The target was a sensory transduction regulator from Pseudonocardiaceae.

Target sequence: MRQLKRTARQQAECVAVSFGEVREFFTRTRCTSLERVLFAVTDGAGNTAVISVVWVGLASSGDARRFQTLMNRHGSGDIHPLGSHLLELGDIHFTGLRYGSDRDGGTVTVAEAETATGQVDHDTLEALAEVAAHLPRV

Starting nanobody binder, numbered sequentially along the chain: DVQLVESGGGLVQPGGSLRLSCAASESISSFKYVAWYRQGPGEQRELVAVIIGDGFMIYADSVKGRFTISRDNAKNMVYLLMSNLRPEDTAVYYCNRSFDGPWGQGTQVTVSS

Folding the sequences together gives this model.
Amino acid sequence: MRQLKRTARQQAECVAVSFGEVREFFTRTRCTSLERVLFAVTDGAGNTAVISVVWVGLASSGDARRFQTLMNRHGSGDIHPLGSHLLELGDIHFTGLRYGSDRDGGTVTVAEAETATGQVDHDTLEALAEVAAHLPRV
Amino acid sequence: DVQLVESGGGLVQPGGSLRLSCAASESISSFKYVAWYRQGPGEQRELVAVIIGDGFMIYADSVKGRFTISRDNAKNMVYLLMSNLRPEDTAVYYCNRSFDGPWGQGTQVTVSS
Repeated sequence: MRQLKRTARQQAECVAVSFGEVREFFTRTRCTSLERVLFAVTDGAGNTAVISVVWVGLASSGDARRFQTLMNRHGSGDIHPLGSHLLELGDIHFTGLRYGSDRDGGTVTVAEAETATGQVDHDTLEALAEVAAHLPRV
Repeated sequence: DVQLVESGGGLVQPGGSLRLSCAASESISSFKYVAWYRQGPGEQRELVAVIIGDGFMIYADSVKGRFTISRDNAKNMVYLLMSNLRPEDTAVYYCNRSFDGPWGQGTQVTVSS
């Protein structure tokens, strides 16, 4: 069945791009979709931040709530961001310290932000991540 | 309690422009961010544009290149300049400094031909 094969491929992708307890979650909980975006924003004063956004679809709102709770806990693992080289930026390390999330039904959105160039303070990076987690899905 | 009041909506033809205004009851320089949202008929409210601090701006892909968010600290105002408007931009537009409310009455934008 085409629907069953597509679901199995999506499940394998969720496992493959995740690590830690997040990967373990996906091995026992069905992930119905995963989409990643990486983009940069500038303040026009020489400072650039890079933002990673991931939309994760889960089979139920209960699974989504559990997944969001797991992602909000420090040290639980993560989903690998797309590589910053795609934006011709240097090797950007996402620490998880500037993080935002949103849950809508069976979909969880998570976002992280880091400084790419210049100086961007912690509170600004945190706000960028919180805002990005509420962006409409592409 | 901070109040944000939207205005500037109206009826406009496709390809037209409008500028929405968001008036704050206290200094917007103290806000972490101010965002514009919209809600079309029968749709969920969605983030459209946000200005963070002095200069970081994020846009939804559907409005990128057509909408511009800006702020005027002296007038205590945040603006959304909408250009090249399309029928799908028809919605009630809200400004807010949070994602959960409270929400104002919003301002209606209608794009019709």

All structures and binding outcomes described here were computed by a model, and none was measured.

## Variant 1: M57L

The starting design served as the template, the best design so far against which a variant was compared. The swap M57L replaced a binder CDR2 methionine that only grazed target V41. It was predicted to be neutral and was not kept. Leucine brushed target V41 and T42, suggesting that either side chain contributed little at this margin of the interface.

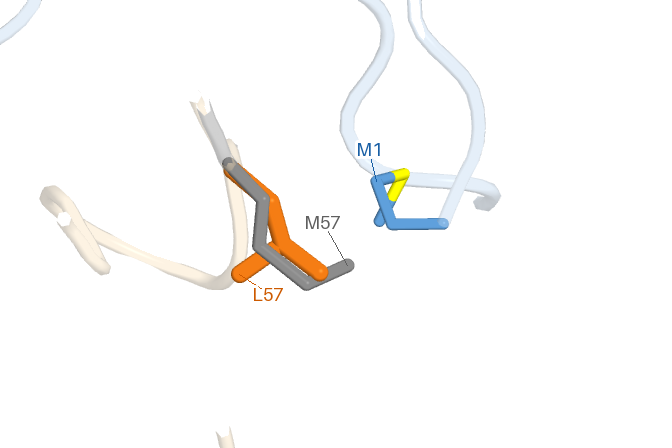
M57L is shown with target M1, with the old side chain in gray, the new one in orange and the target in blue. Only one of the repeated predictions is pictured each time, with dashes for its possible hydrogen bonds; the text goes by what most predictions agree on, which may be fewer bonds.

## Variant 2: G55K

G55K added a long, positive side chain in CDR2, where glycine lay lightly against target T42 and D43. Predicted binding was essentially unchanged, and the template stayed. Lysine rested on target D43 without forming a salt bridge, while binder F56 lost contact with target N47. The gain and loss may have offset each other.

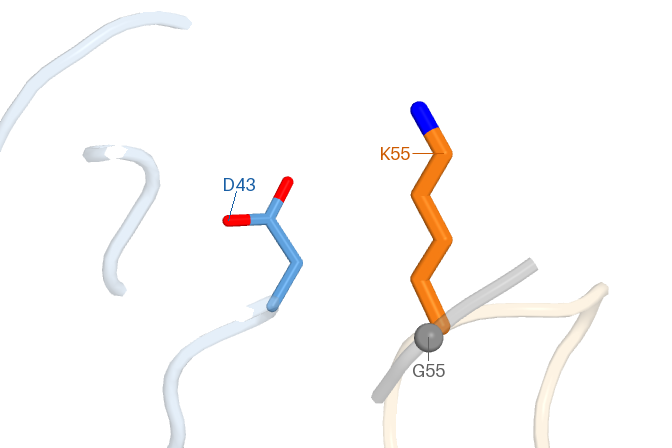
G55K is shown beside target D43.

## Variant 3: I58S

I58S put a small, polar residue in place of a CDR2 isoleucine that sat against target L128 and L135. The variant was expected to be a weaker binder and was dropped. Serine made no lasting contact, and binder L47, A60 and D61 came away from target L135, P136 and V138, respectively, although binder Y33 reached target E130. Serine was probably too short and polar to cover the target's leucines.

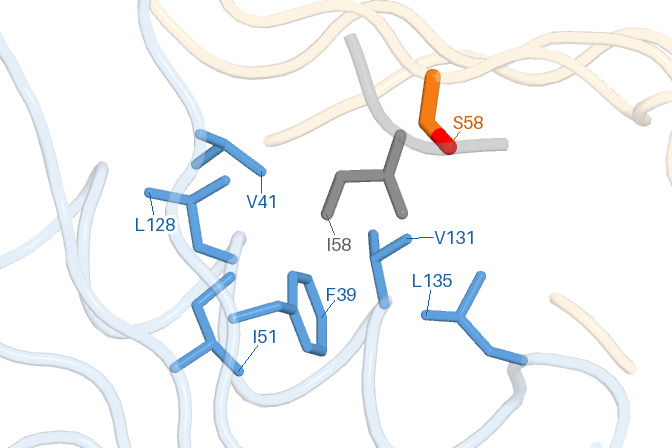
I58S is shown with target F39, V41, I51, L128, V131 and L135.

## Variant 4: Y33L

In CDR1, Y33L removed an aromatic ring that leaned on target V131. The swap was predicted to be harmless, but offered no gain and was not retained. Leucine only skimmed that valine, and binder I58 came into contact with it, which may have compensated for the missing ring.

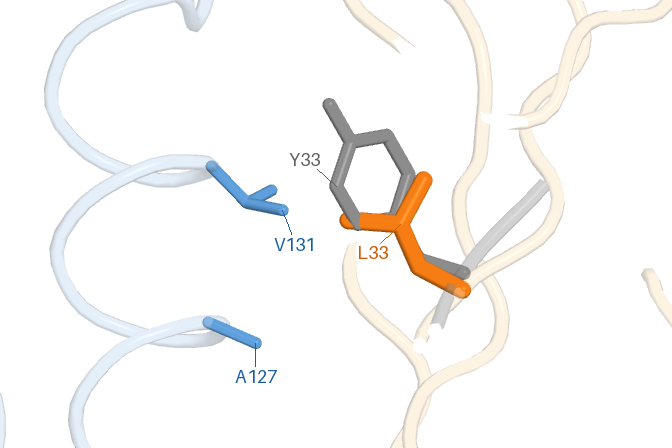
Y33L is shown near target A127 and V131.

## Variant 5: Y59T

Y59T shortened a CDR2 residue that had only a glancing contact with target L135. The variant was predicted to bind about as well as the template, which remained in place. Threonine had no consistent partner on the target, so the tyrosine's contact appeared dispensable.

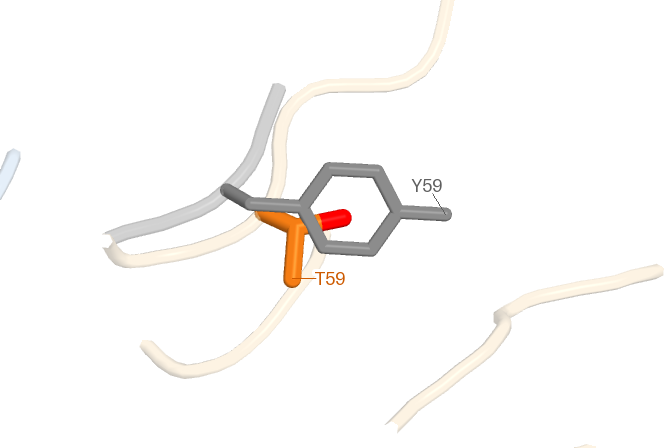
Y59T is shown, with no target residue near enough to draw.

## Variant 6: F56N

F56N exchanged a CDR2 phenylalanine for a small amide. The ring had nestled among target V41, T42, D43, N47, V120, T124 and L128, between a strand, loops and a helix. This swap was predicted to be severely deleterious and was rejected. The variant could not be placed reliably on the target, so its contacts were unknown. Asparagine probably lacked the size and nonpolar surface to fill the site.

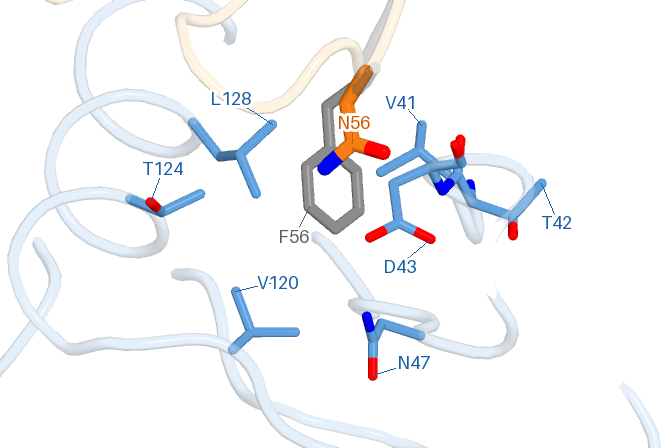
F56N is overlaid on the template's pose, among target V41, T42, D43, N47, V120, T124 and L128.

## Variant 7: V50L

V50L lengthened a CDR2 side chain that rested on target V131. The variant was predicted to bind worse, and valine was retained. Leucine still met V131, but binder L47, A60 and D61 lost their respective contacts with target L135, P136 and V138. Its shape may have fitted less well, although the contacts alone did not establish a cause.

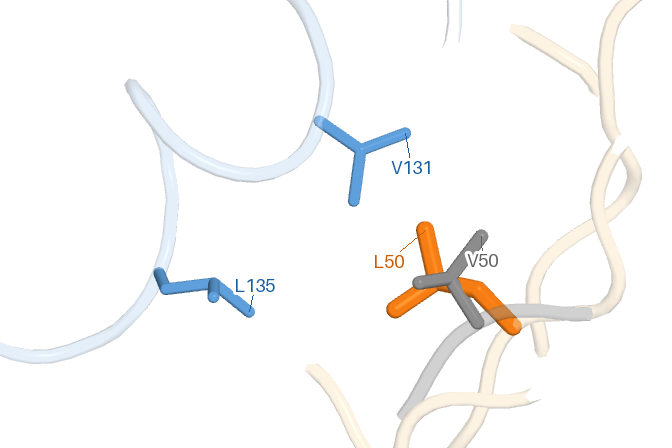
V50L is shown with target V131 and L135.

## Variant 8: M57H

M57H introduced a polar ring at the CDR2 position where methionine brushed target V41. It was computed to be neither favorable nor unfavorable, and the template was unchanged. Like leucine, histidine made only faint contact with target V41 and T42, consistent with a position that placed few demands on its side chain.

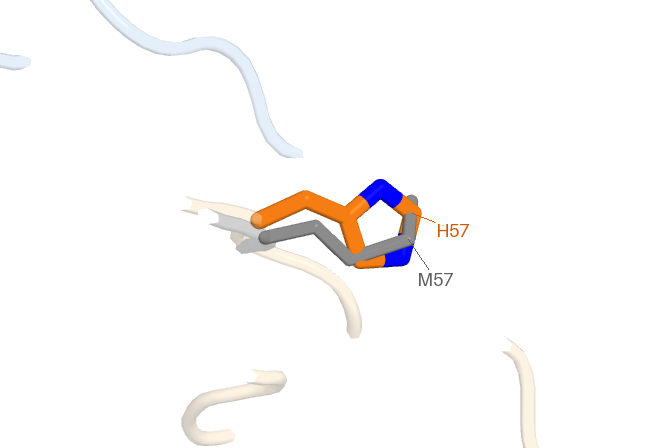
M57H is shown, with no target residue within drawing range.

## Variant 9: Y59I

Y59I placed a branched, nonpolar residue where the CDR2 tyrosine grazed target L135. The swap was predicted to be neutral and was set aside. Isoleucine found no steady partner, and binder A60 and D61 separated from target P136 and V138. Those outlying contacts therefore seemed to matter little on their own.

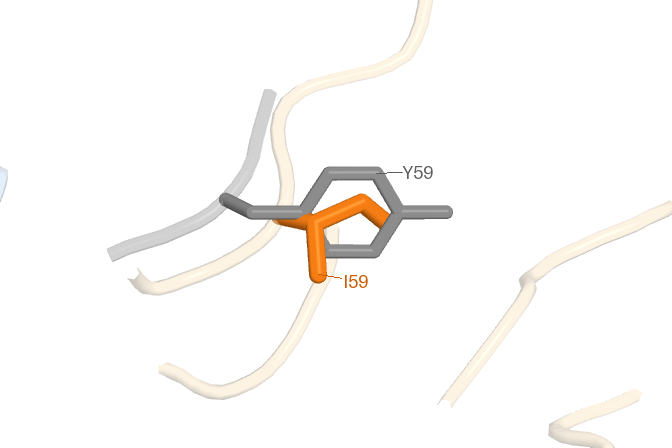
Y59I is shown, with no target residue close enough to include.

## Variant 10: I52R

I52R brought a long, charged side chain into CDR2, where isoleucine lay against L128 and V131 of the target helix. The variant was expected to be a far weaker binder and was discarded. Modelling gave no dependable binding arrangement. Arginine probably crowded this nonpolar patch and would have had to bury its charge there, despite the acidic residues nearby on the helix.

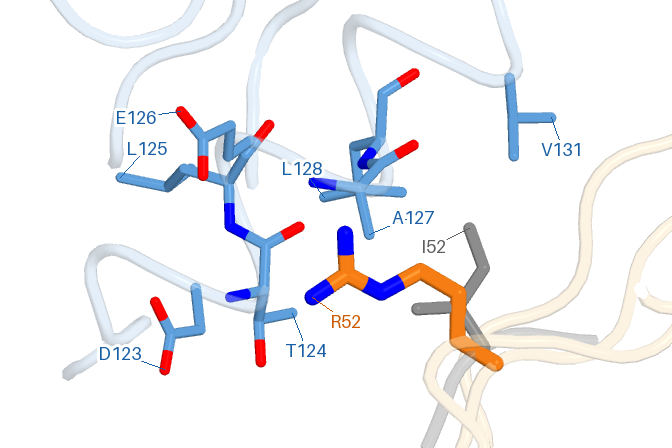
I52R is overlaid on the template's pose, beside target D123 through L128 and V131.

## Variant 11: S29T

S29T added a methyl group to a CDR1 residue with no persistent target contact. It made no appreciable difference to predicted binding and was not carried forward. Threonine also stayed clear of the target, which probably explained the lack of effect.

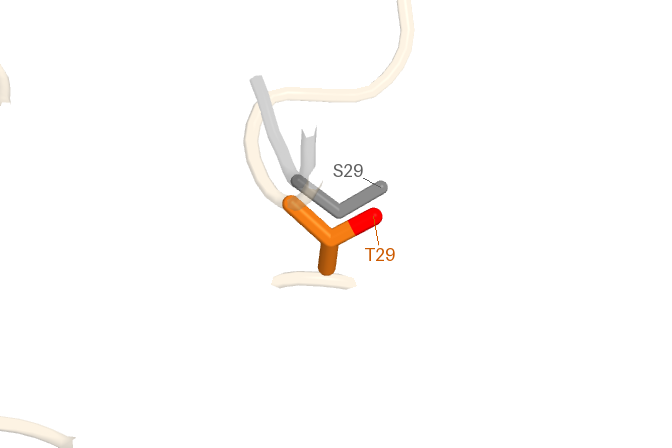
S29T is shown, with no target residue nearby to draw.

## Variant 12: V50I

V50I enlarged the CDR2 valine that met target V131 while preserving its branching next to the backbone. The swap was predicted to be harmless, with no advantage over the retained template. Isoleucine kept the V131 contact, and the binder lost the same contacts with target L135, P136 and V138 as in V50L. Those losses thus could not by themselves explain why leucine fared worse.

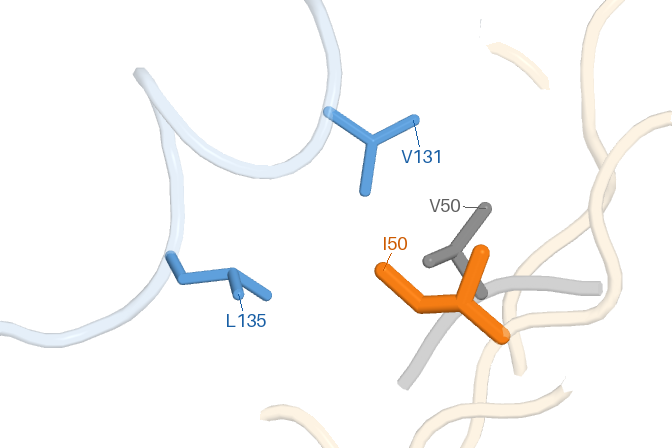
V50I is shown with target V131 and L135.

## Variant 13: K32R

K32R exchanged one positive residue for another in CDR1, where lysine made only light contact with target D123, E126 and A127. The variant was predicted to bind better and became the template. Arginine formed salt bridges with target E126 and E130, hydrogen-bonded to the backbone of D123 and lay against A127. Because the charge was unchanged, the gain probably came from arginine's reach and broad guanidinium group, which could engage acids on successive helical turns.

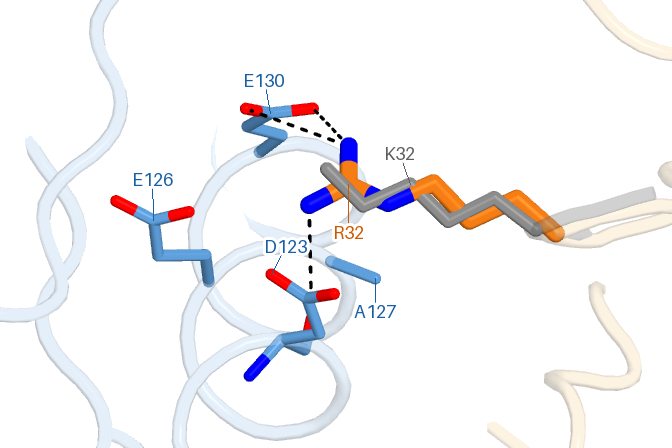
K32R is shown with target D123, E126, A127 and E130.

## Variant 14: G55L

On the template carrying R32, G55L added a branched, nonpolar side chain where the CDR2 glycine skimmed target T42 and D43. It was computed to be unfavorable and was not kept. Leucine pressed against target D43, and binder F56 lost target N47. Lysine had made the same changes on the earlier template without a penalty, so the contacts did not explain the difference. A purely nonpolar group may have been a poorer neighbor for the aspartate.

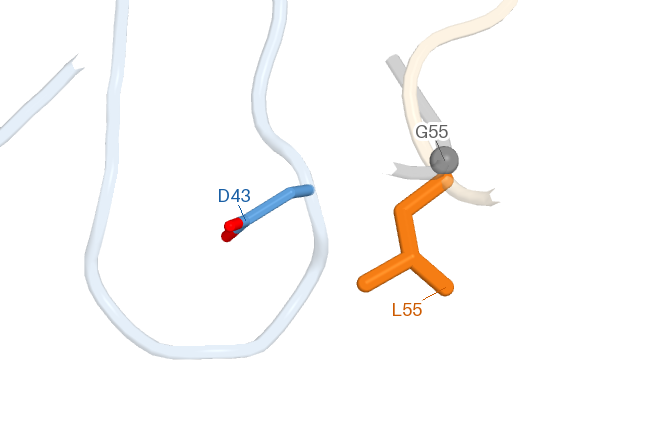
G55L is shown beside target D43.

## Variant 15: V50Y

V50Y set a large aromatic ring in place of the CDR2 valine on target V131. The predicted effect was neutral, so the template stood. Tyrosine covered target V131 and L135, and binder I52 gained target A127. However, binder L47 lost target H134 and L135, and binder I58 lost target F39. The ring appeared to redistribute contacts, and its tolerance argued against bulk alone as the difficulty with V50L.

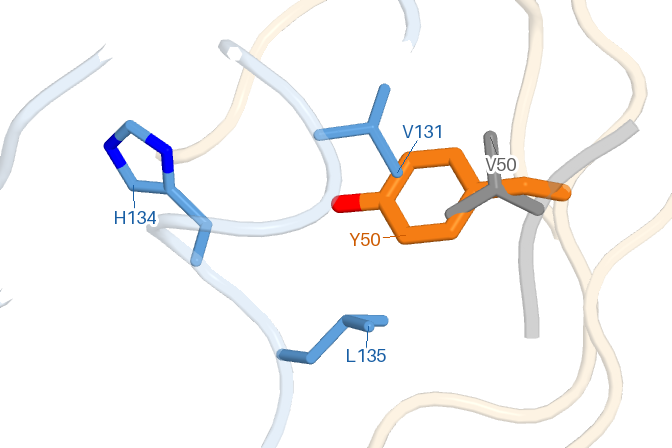
V50Y is shown with target V131, H134 and L135.

## Variant 16: G53R

G53R introduced a positive side chain at a CDR2 glycine that had no regular contact with the target. The swap was predicted to be beneficial and joined K32R in the template. The new arginine only grazed target D123, but binder R32 gained a salt bridge to that aspartate, while binder I52 lost target V131. The benefit may have been indirect, arising from a better placed R32 or from added positive charge near the acidic helix.

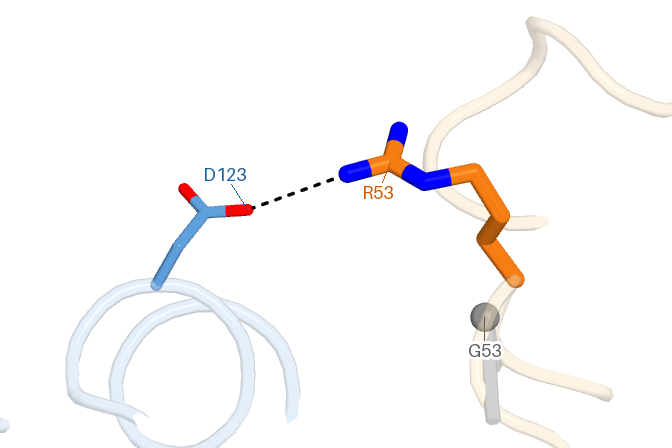
G53R is shown near target D123.

## Variant 17: F99V

F99V reduced a CDR3 side chain that lay against target V131 and H134 in the current template. The variant was expected to be neither a stronger nor a weaker binder and was not adopted. Valine kept only H134, and binder I58 also lost V131. Meanwhile, binder Y33 formed a hydrogen bond to target E130 and framework E46 met target P136, possibly balancing the losses.

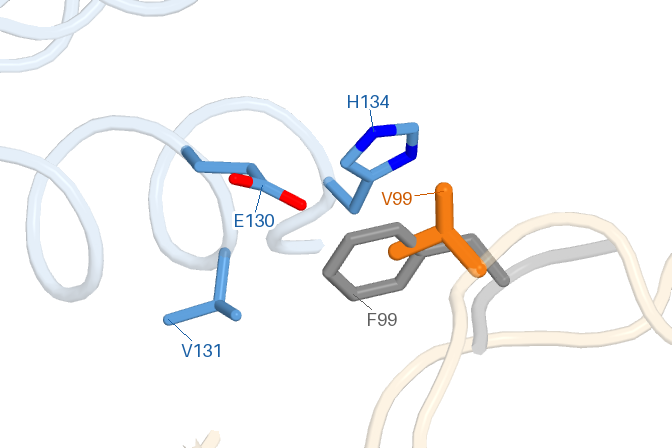
F99V is shown with target E130, V131 and H134.

## Variant 18: M57L

M57L was applied to the template carrying R32 and R53, in which the CDR2 methionine brushed target V41 and T42. The swap was again predicted to be neutral, and methionine stayed. Leucine made the same faint contacts, suggesting that the position had remained peripheral.

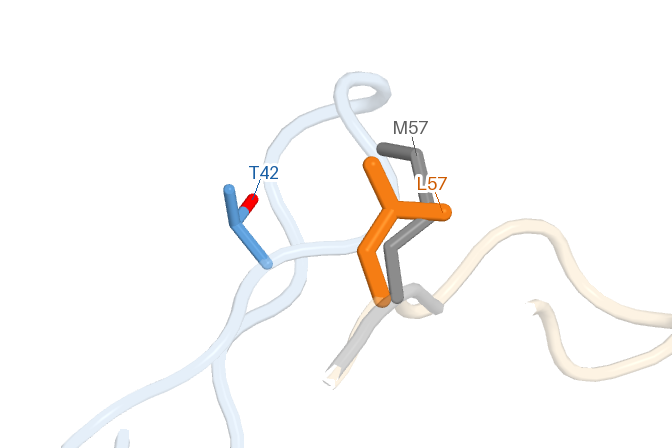
M57L is shown near target T42.

## The resulting design and the target's preferences

The best design carried K32R and G53R. It was predicted to bind better than the starting nanobody, and its interface was modelled with confidence.

Final sequence: DVQLVESGGGLVQPGGSLRLSCAASESISSFRYVAWYRQGPGEQRELVAVIIRDGFMIYADSVKGRFTISRDNAKNMVYLLMSNLRPEDTAVYYCNRSFDGPWGQGTQVTVSS

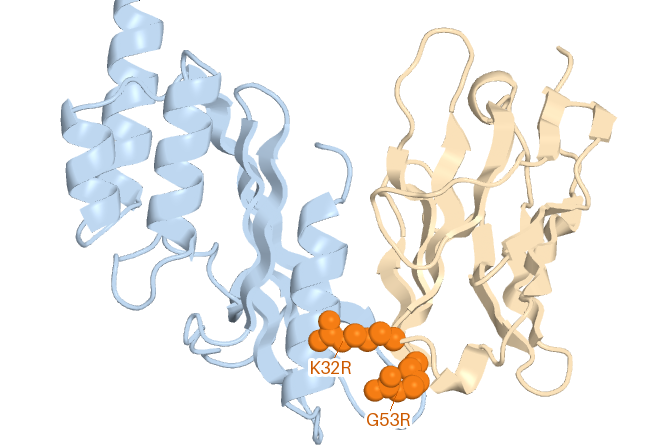
The whole final complex is shown with the target in pale blue, the binder in pale orange and the side chains changed by K32R and G53R as orange spheres.

The predictions favored a nonpolar core built on binder CDR2. F56 filled the site around target V41, V120, T124 and L128, and I58 covered target F39, I51, L128, V131 and L135. I52 sat against the target helix, at A127 in the final design. These results pointed to a large hydrophobic ring at position 56 and aliphatic side chains at 52 and 58, although only one alternative was tried at each.

Beside that core, the predictions favored positive charge facing target D123, E126 and E130. Arginine at binder position 32 bridged these acids, and arginine at 53 helped with little direct contact. Binder positions 29, 33, 57, 59 and 99 tolerated the swaps tried without a predicted gain, while 50 accepted valine, isoleucine or tyrosine.

The changes to avoid, according to the predictions, were above all a small polar residue at binder position 56 or arginine at 52, followed by serine at 58 and leucine at 50 or 55.